# Mutational analysis of a minibinder against a DUF5050 protein

The target is a DUF5050 domain-containing protein from a Bacillus species. Its binding site consists mostly of β-strands, including one near the N-terminus whose backbone is available for pairing.

Target sequence: MSYFQTIRGVDAENLYYIDENEHLYQVNKQNGNETRITDQKFSSIHVDENWIYYLNSGDNYHLYKMKKNGEDNQLLVKQEISDIHLLDNWIYSKIDGNQDIYRVKTDGTENRLFSKHI

Starting minibinder, 93 residues: DEEEEEEELIELFNKPLSKKAKKKIKKLFKKFSKGKYSKKFKKFLEDFFEKLMKEGITKNSPITITVPKDFSKEDRKALLRLLAELMEIIQKQ

Co-folded model of the target and the binder:
């Protein structure tokens, strides 16, 4: 039986948690079956209907996305990120030691600094 | 417009749960506490709720738990249902 360490999300079918080895598990909400869909390492995630957006702790906390079955793993932003939030079709990100906010579209386009003021 | 966007972004990362969401969470834990579950599960539930209230909950906060290794299949199913409903309340606020 898997050891729940950090609960990170939920969608219509699954609960998501990240274990002590930074691996992501999908837990089917109806039957409790756990699936590890990838060997990638995760520090945080956000999910929409079709995608898992995540910080890859095995690749310097760069922003990636992958499909719910682990396929189509894509680098979106090559930058060390400390936290993300998904709103509409944008992924907003924070960097440690910096008050600036960056954002990129969920398709990987329009990555830019979204600072407000000096 | 930039000042409005900055306030929305601060809320994205740091917003505490709404009063409505907090009320839903209290009702959720009360529902499970009154259900037909093992004594072990109910003790876990009490400790977990106390921890959540003491630490606070924000929309982006990770929820860290240690699942007792001696939970039965029924206890694990109850825990899964609790966590799924909890996360839906947090994510939908």
């Amino acid at each position: 039986m898997s050891y729940f360490q950090t609960i990170r999300g939920v969608d219509a079918e699954n609960l998501y948690y990240i274990d002590e080895n930074e691996h992501l598990y999908q837990v089917n909400k109806q039957n409790g079956n756990e699936t590890r869909i990838t060997d990638q390492k995760f520090s945080s995630i956000h999910v929409d209907e079709n995608w898992i957006y995540y910080l890859n702790s095995g690749d310097n906390y760069h922003l990636y996305k992958m499909k719910k079955n682990g396929e189509d793993n894509q680098l979106l932003v090559k930058q060390e990120i400390s936290d993300i939030h998904l709103l509409d079709n944008w992924i907003y990100s924070k960097i440690d030691g910096n008050q600036d906010i960056y954002r990129v579209k969920t398709d990987g386009t329009e990555n830019r600094l979204f600072s407000k003021h000096i | 417009d930039e000042e409005e966007e900055e306030e929305e972004l601060i809320e994205l990362f740091n917003k505490p749960l709404s009063k409505k969401a907090k009320k839903k969470i209290k009702k959720l834990f009360k529902k499970f506490s009154k259900g037909k579950y093992s004594k072990k599960f109910k003790k876990f539930l009490e400790d977990f709720f106390e921890k959540l209230m003491k630490e606070g909950i924000t929309k982006n906060s990770p929820i860290t738990i240690t699942v007792p290794k001696d939970f039965s299949k029924e206890d694990r199913k109850a825990l899964l249902r609790l966590l799924a409903e909890l996360m839906e309340i947090i994510q939908k606020q």

All structures here are predicted, and every binding outcome is computed from them rather than measured.

In the starting design, the binder's strand 1 pairs with the backbone of target Gln5 and Ile7. Helix 1 covers a patch around target His85, Tyr92 and Ile101, while helix 4 lies across target Ile7, Val10, Leu15, Val27 and Lys29. Each variant is made from the template, the best design so far, and replaces it only if predicted to bind better.

## 1. L12N and T66V

With L12N and T66V, the binder is predicted to bind about as readily as before, so the template stands. Asn12 gives up the leucine's packing against target His85, Leu87 and Tyr92, and position 66 shifts from target Tyr3 to Ser2. New hydrogen bonds, from binder Glu6 to target Ser115 and binder Thr64 to target Thr6, may compensate.

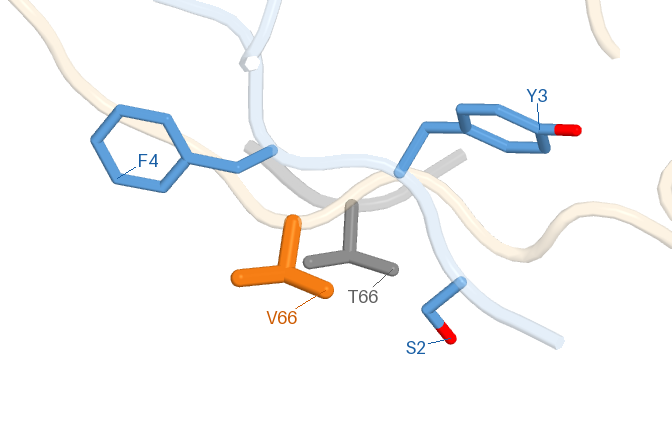
T66V, with the old side chain in gray, the new one in orange, and target Ser2, Tyr3 and Phe4 in blue. Here and below, any dashes link polar atoms that lie close in one sampled model; a bond that most other predictions lack is treated as absent in the text.

## 2. K59A, I65V and L83V

Predicted binding after K59A, I65V and L83V is on par with that of the template, which is retained. Ala59 loses the lysine's contact with target His85. Val65 keeps the backbone bond to target Gln5 and adds Phe4, while Val83 keeps target Ile7 and adds Leu15. Smaller aliphatic side chains appear adequate at 65 and 83.

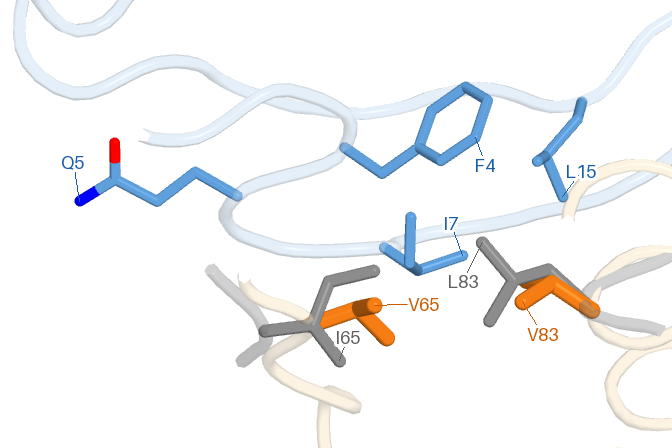
I65V and L83V with target Phe4, Gln5, Ile7 and Leu15.

## 3. P62V, V67M and A84W

Owing to P62V, V67M and A84W, the modelled complex weakens greatly. The original residues rest against target Arg8, Phe4 and Lys29, respectively, but the variant cannot be placed reliably on the target. Tryptophan may be too large for the alanine's space, although its effect is not isolated.

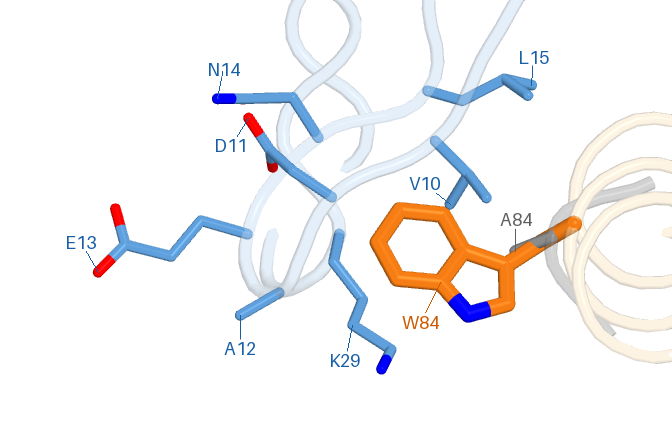
A84W with target Val10 through Leu15 and Lys29.

## 4. L79P

L79P is expected to give a far worse binder. Binder Leu79 lies against target Phe4, and with proline no dependable binding arrangement emerges. Proline lacks the amide hydrogen needed for helical hydrogen bonding, so it probably distorts helix 4 as well as removing the leucine's contact.

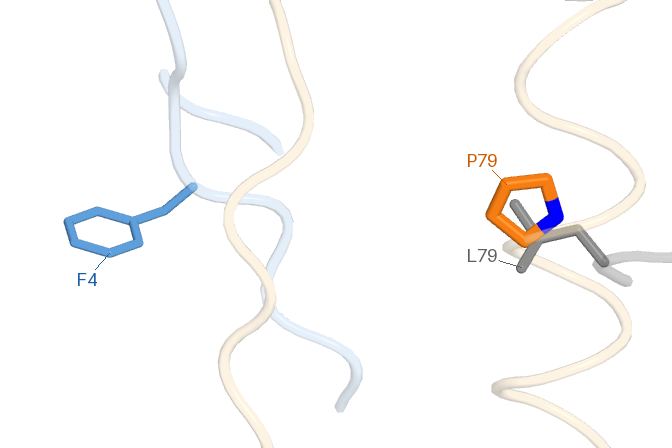
L79P beside target Phe4.

## 5. L12N, P62G and L79I

Carrying L12N, P62G and L79I, the binder is predicted to bind less readily. Asn12 only grazes target His85, Gly62 retains little of the proline's contact with target Arg8, and Ile79 loses target Phe4. Because L12N is tolerated in variant 1, a more flexible loop or the lost Phe4 packing may matter more.

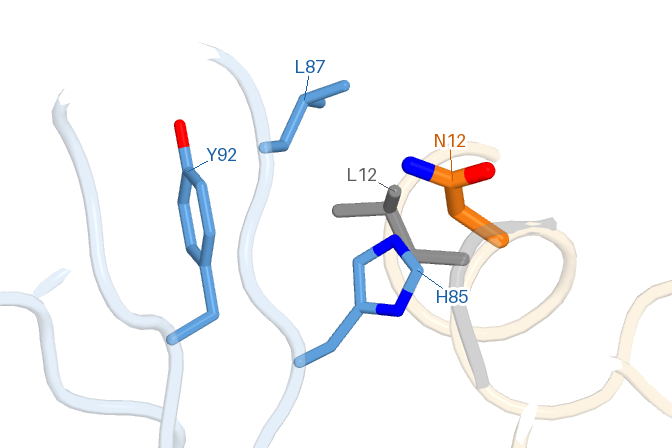
L12N with target His85, Leu87 and Tyr92.

## 6. L9W, I65N and V67M

Computed binding after L9W, I65N and V67M is worse than the template's. Binder Leu9 touches target Ile101 and Phe114, whereas Trp9 spreads over Asp83, His85, Tyr92 to Lys94, and Ile101, possibly crowding its helix 1 neighbours, which lose contacts. Met67 keeps target Phe4, but Asn65 loses the backbone bond to target Gln5, consistent with asparagine's low preference for strands.

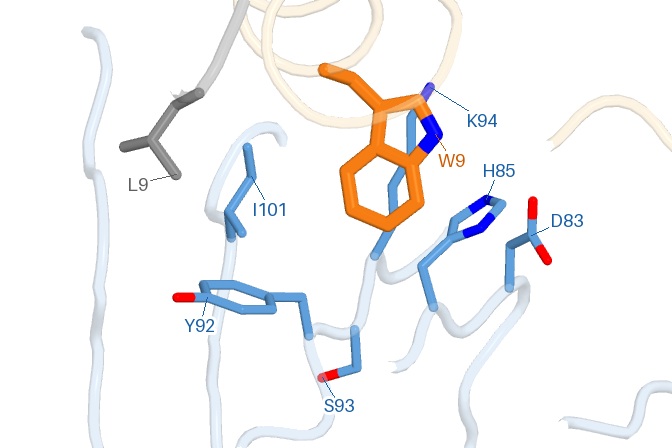
L9W, with the old binder overlaid on the new pose, near target Asp83, His85, Tyr92, Lys94 and Ile101.

## 7. L9D, V67I and R76K

With L9D, V67I and R76K, the modelled complex holds about as well as before, and the template is unchanged. Asp9 keeps target Ile101 and trades Phe114 packing for a hydrogen bond to Ser115. Ile67 leaves target Phe4, pairs with the Tyr3 backbone and rests on Gln5. Neither residue at 76 makes lasting contact. Gains and losses may cancel.

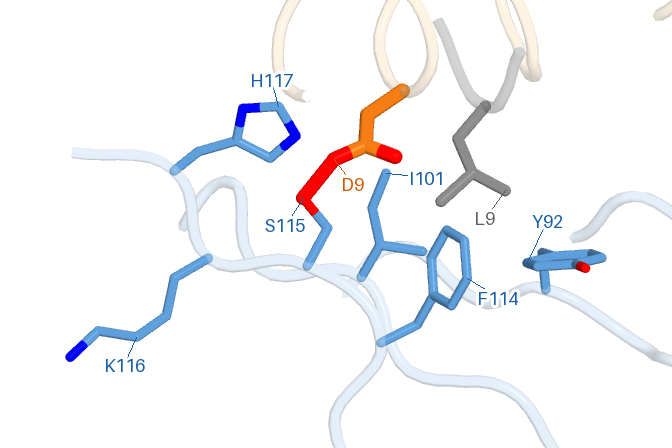
L9D with target Tyr92, Ile101, Phe114 and Ser115.

## 8. N60M, P62D and T64Y

N60M, P62D and T64Y are expected to give a worse binder. The binder's loop loses both its hydrogen bond to target His85 and its packing on target Arg8. Tyr64 settles against target Phe4 and Thr6, where threonine makes only glancing contacts, but this apparently does not offset the loosened loop.

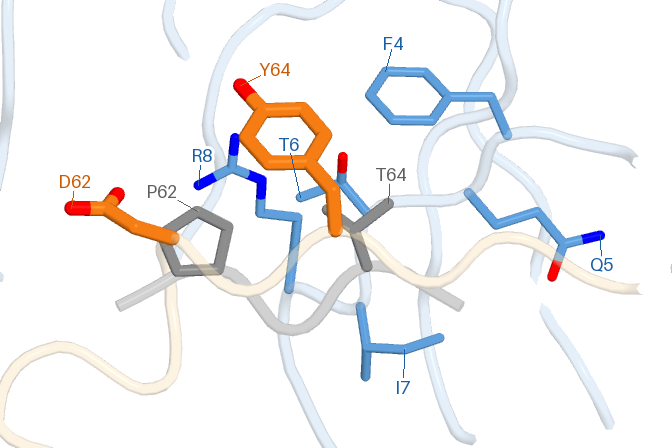
T64Y and P62D with target Phe4 through Arg8.

## 9. I65V, A84S and E88Y

After I65V, A84S and E88Y, the binder is predicted to engage the target less readily. Val65 preserves the strand pairing, and Ser84 still meets target Lys29. Tyr88, however, loses the glutamate's salt bridge to that lysine and most of its contact with target Val10. The missing charge is a plausible cause, though serine may contribute.

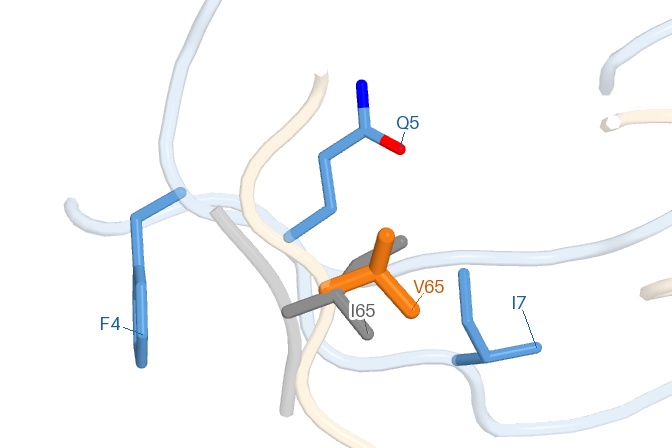
I65V with target Phe4, Gln5 and Ile7.

## 10. N60W

Predicted binding after N60W roughly matches that of the template, which stays. In the binder's loop, tryptophan replaces a hydrogen bond to target His85 with packing against the same residue, while binder Glu6 and Thr64 gain hydrogen bonds to the target. The asparagine's bond therefore seems replaceable.

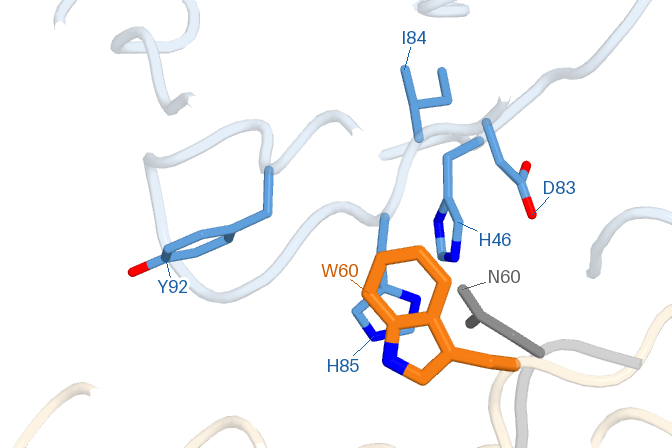
N60W with target His46, Asp83, Ile84, His85 and Tyr92.

## 11. E7A and A84L

Owing to E7A and A84L, the complex is predicted to weaken sharply. Binder position 7 has no persistent contact before or after. Leu84 reaches target Leu15 as well as Lys29, but binder Glu88 loses target Val10 and binder Leu12 loses target Tyr92. The larger side chain may prevent helix 4 from seating closely.

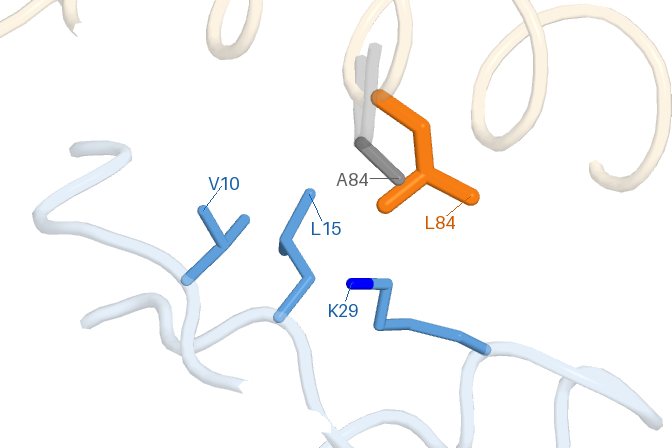
A84L with target Val10, Leu15 and Lys29.

## 12. L12I and V67I

L12I and V67I are expected to give a better binder, and this variant becomes the template. Ile12 preserves the packing on target His85, Leu87 and Tyr92. Ile67 exchanges target Phe4 for a backbone bond with Tyr3 and contact with Gln5, and binder Lys77 reaches target Gly32. The longer strand pairing may explain the gain, although it also occurs in the neutral variant 7, alongside different mutations.

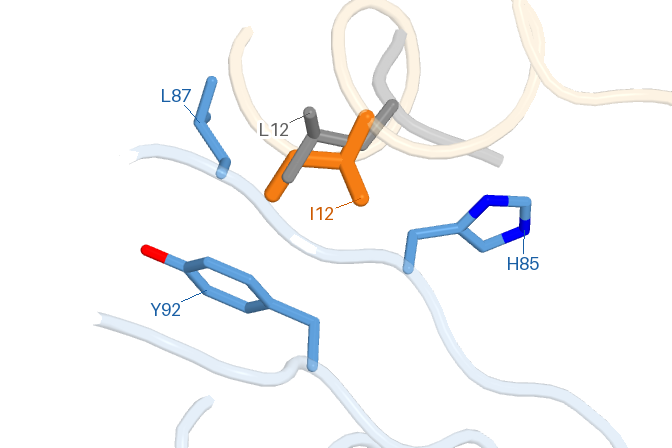
L12I with target His85, Leu87 and Tyr92.

## 13. Q91M

With Q91M, the binder is predicted to bind less readily. Gln91, in helix 4, hydrogen-bonds to the backbone of target Val10, whereas methionine merely brushes target Val10 and His46. The side chains are similar in length, so this single mutation suggests that the polar amide is what matters.

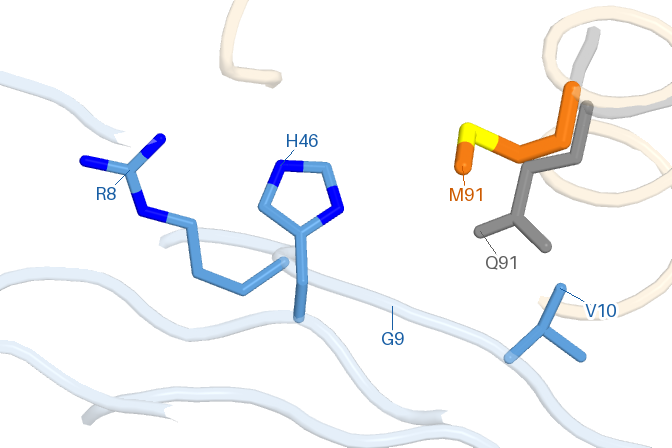
Q91M with target Arg8, Gly9, Val10 and His46.

## 14. L80Y

Computed binding after L80Y is better than the template's, and the mutation is carried forward. Leucine at this helix 4 position touches target Val27 and Glu34. Tyrosine keeps both, extends to target Gln5, Leu15 and Tyr17, and hydrogen-bonds to Gln5 and Glu34. A ring with a polar tip appears to suit this mixed surface, despite some contacts lost elsewhere.

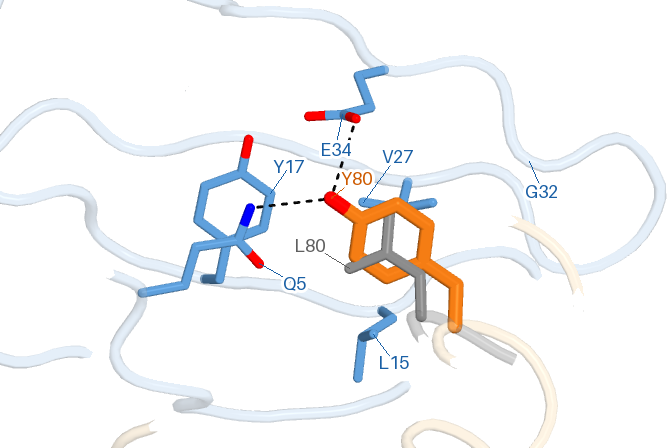
L80Y with target Gln5, Leu15, Tyr17, Val27 and Glu34.

## 15. I67L and Y80R

Owing to I67L and Y80R, the modelled complex weakens. Leu67 keeps the backbone bond with target Tyr3 but no longer packs against it. Arg80 still bonds to target Gln5 and forms a salt bridge with Glu34, yet loses Leu15 and Tyr17. The new charge pair replaces one made by binder Arg76, so it may offer little in return for the lost packing.

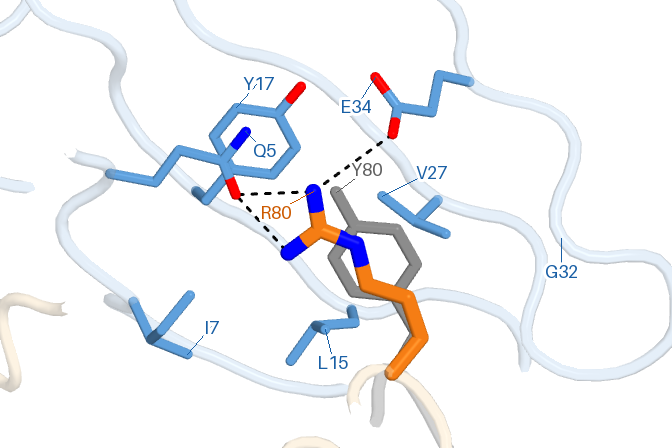
Y80R with target Gln5, Leu15, Tyr17, Val27 and Glu34.

## 16. A84M and E88R

A84M and E88R are expected to give a far worse binder. Met84 extends beyond target Lys29 to Val10, Leu15 and Val27. Arg88 bonds to the backbone of target Asp11, but replaces the salt bridge with a positive charge near target Lys29. Crowding and repulsion may both outweigh the added contacts.

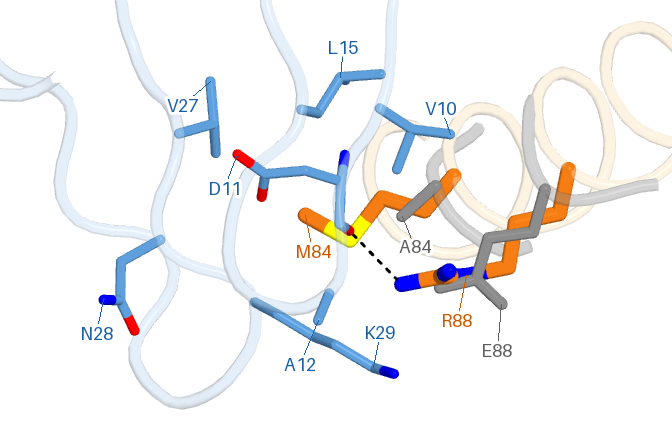
A84M and E88R with target Val10, Asp11, Leu15, Val27 and Lys29.

## 17. E8Q and P68V

Carrying E8Q and P68V, the binder is predicted to bind less readily. Gln8 gains a faint contact with target Phe114, and position 68 goes from skimming target Tyr3 to skimming Met1. These marginal contacts do not explain the result. The effect may be indirect, since binder Ile63 and Tyr80 lose packing on target Ile7 and Gln5, respectively.

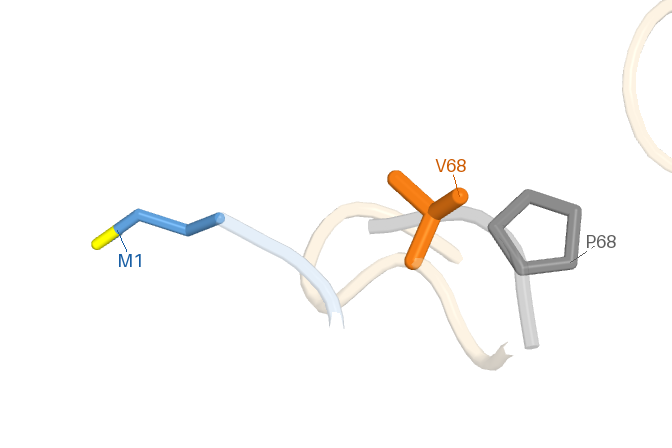
P68V beside target Met1.

## 18. I63T and Q91R

Predicted binding after I63T and Q91R is far worse than the template's. Binder Ile63 pairs with and packs against target Ile7, and binder Gln91 bonds to the target Val10 backbone. The variant yields no trustworthy placement, so its contacts are unknown. Either mutation, or both, may have disturbed an anchor.

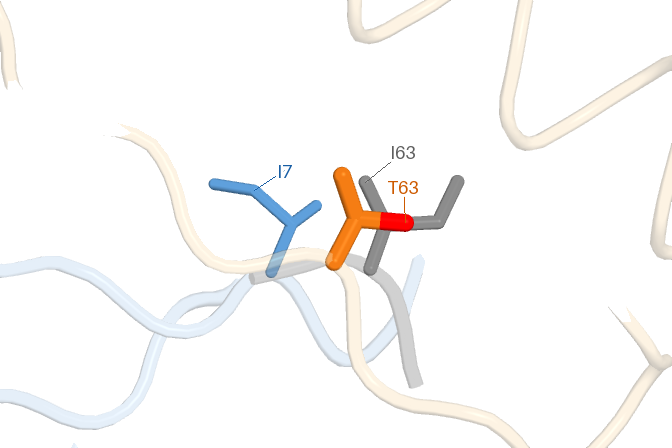
I63T beside target Ile7.

## 19. E3L, I65V and Y80H

Owing to E3L, I65V and Y80H, the modelled complex strengthens, and all three are kept. Binder position 3 still makes no stable contact. Val65 adds packing to its backbone bond with target Gln5. His80 retains the hydrogen bond to target Gln5 and contact with Leu15 and Val27, while giving up Tyr17 and Glu34. Binder Lys69 now pairs with the backbone of target Met1. This extended pairing may help, but no single mutation can be credited.

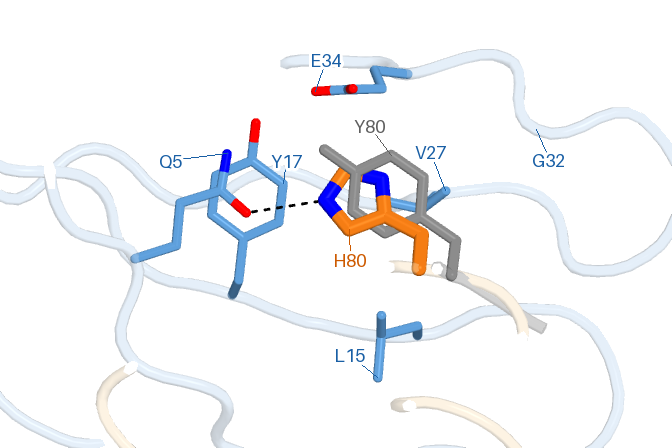
Y80H with target Gln5, Leu15, Tyr17, Val27 and Glu34.

## Final design and target preferences

Variant 19 is the best design overall. It differs from the start by E3L, L12I, I65V, V67I and L80H, and is predicted to bind far better, with a confidently modelled interface.

Final sequence: DELEEEEELIEIFNKPLSKKAKKKIKKLFKKFSKGKYSKKFKKFLEDFFEKLMKEGITKNSPITVTIPKDFSKEDRKALHRLLAELMEIIQKQ

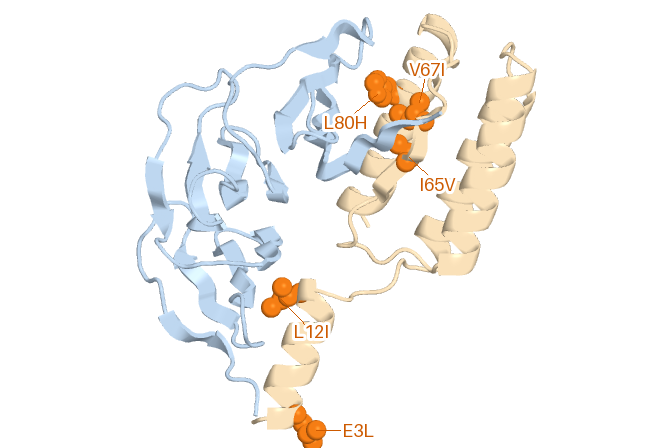
The final complex, with the target in pale blue, the binder in pale orange and side chains that differ from the start as orange spheres.

The predictions favor a binder whose backbone pairs with target Ile7, Gln5 and Tyr3, continuing to Met1. Hydrophobic, β-branched side chains suit this strand: isoleucine at 63 and 67, and valine or isoleucine at 65. In helix 1, Leu9, Ile12 and Phe13 cover the patch around target His85, Tyr92 and Ile101, although polar residues at 9 and 12 are tolerated in some combinations.

On helix 4, the predictions favor a polar aromatic residue at 80 that bonds to target Gln5 while covering Leu15 and Val27. Hydrophobic residues at 83 and 87 lie against target Ile7. Alanine is preferred at 84, glutamate at 88 opposite target Lys29, and glutamine at 91 for the target Val10 backbone.

Single mutations argue against proline at binder position 79 and methionine at 91. Combined mutations argue, less directly, against bulk at 84, loss or reversal of the charge at 88, polar residues at 63 or 65, and replacement of binder Pro62 or Pro68.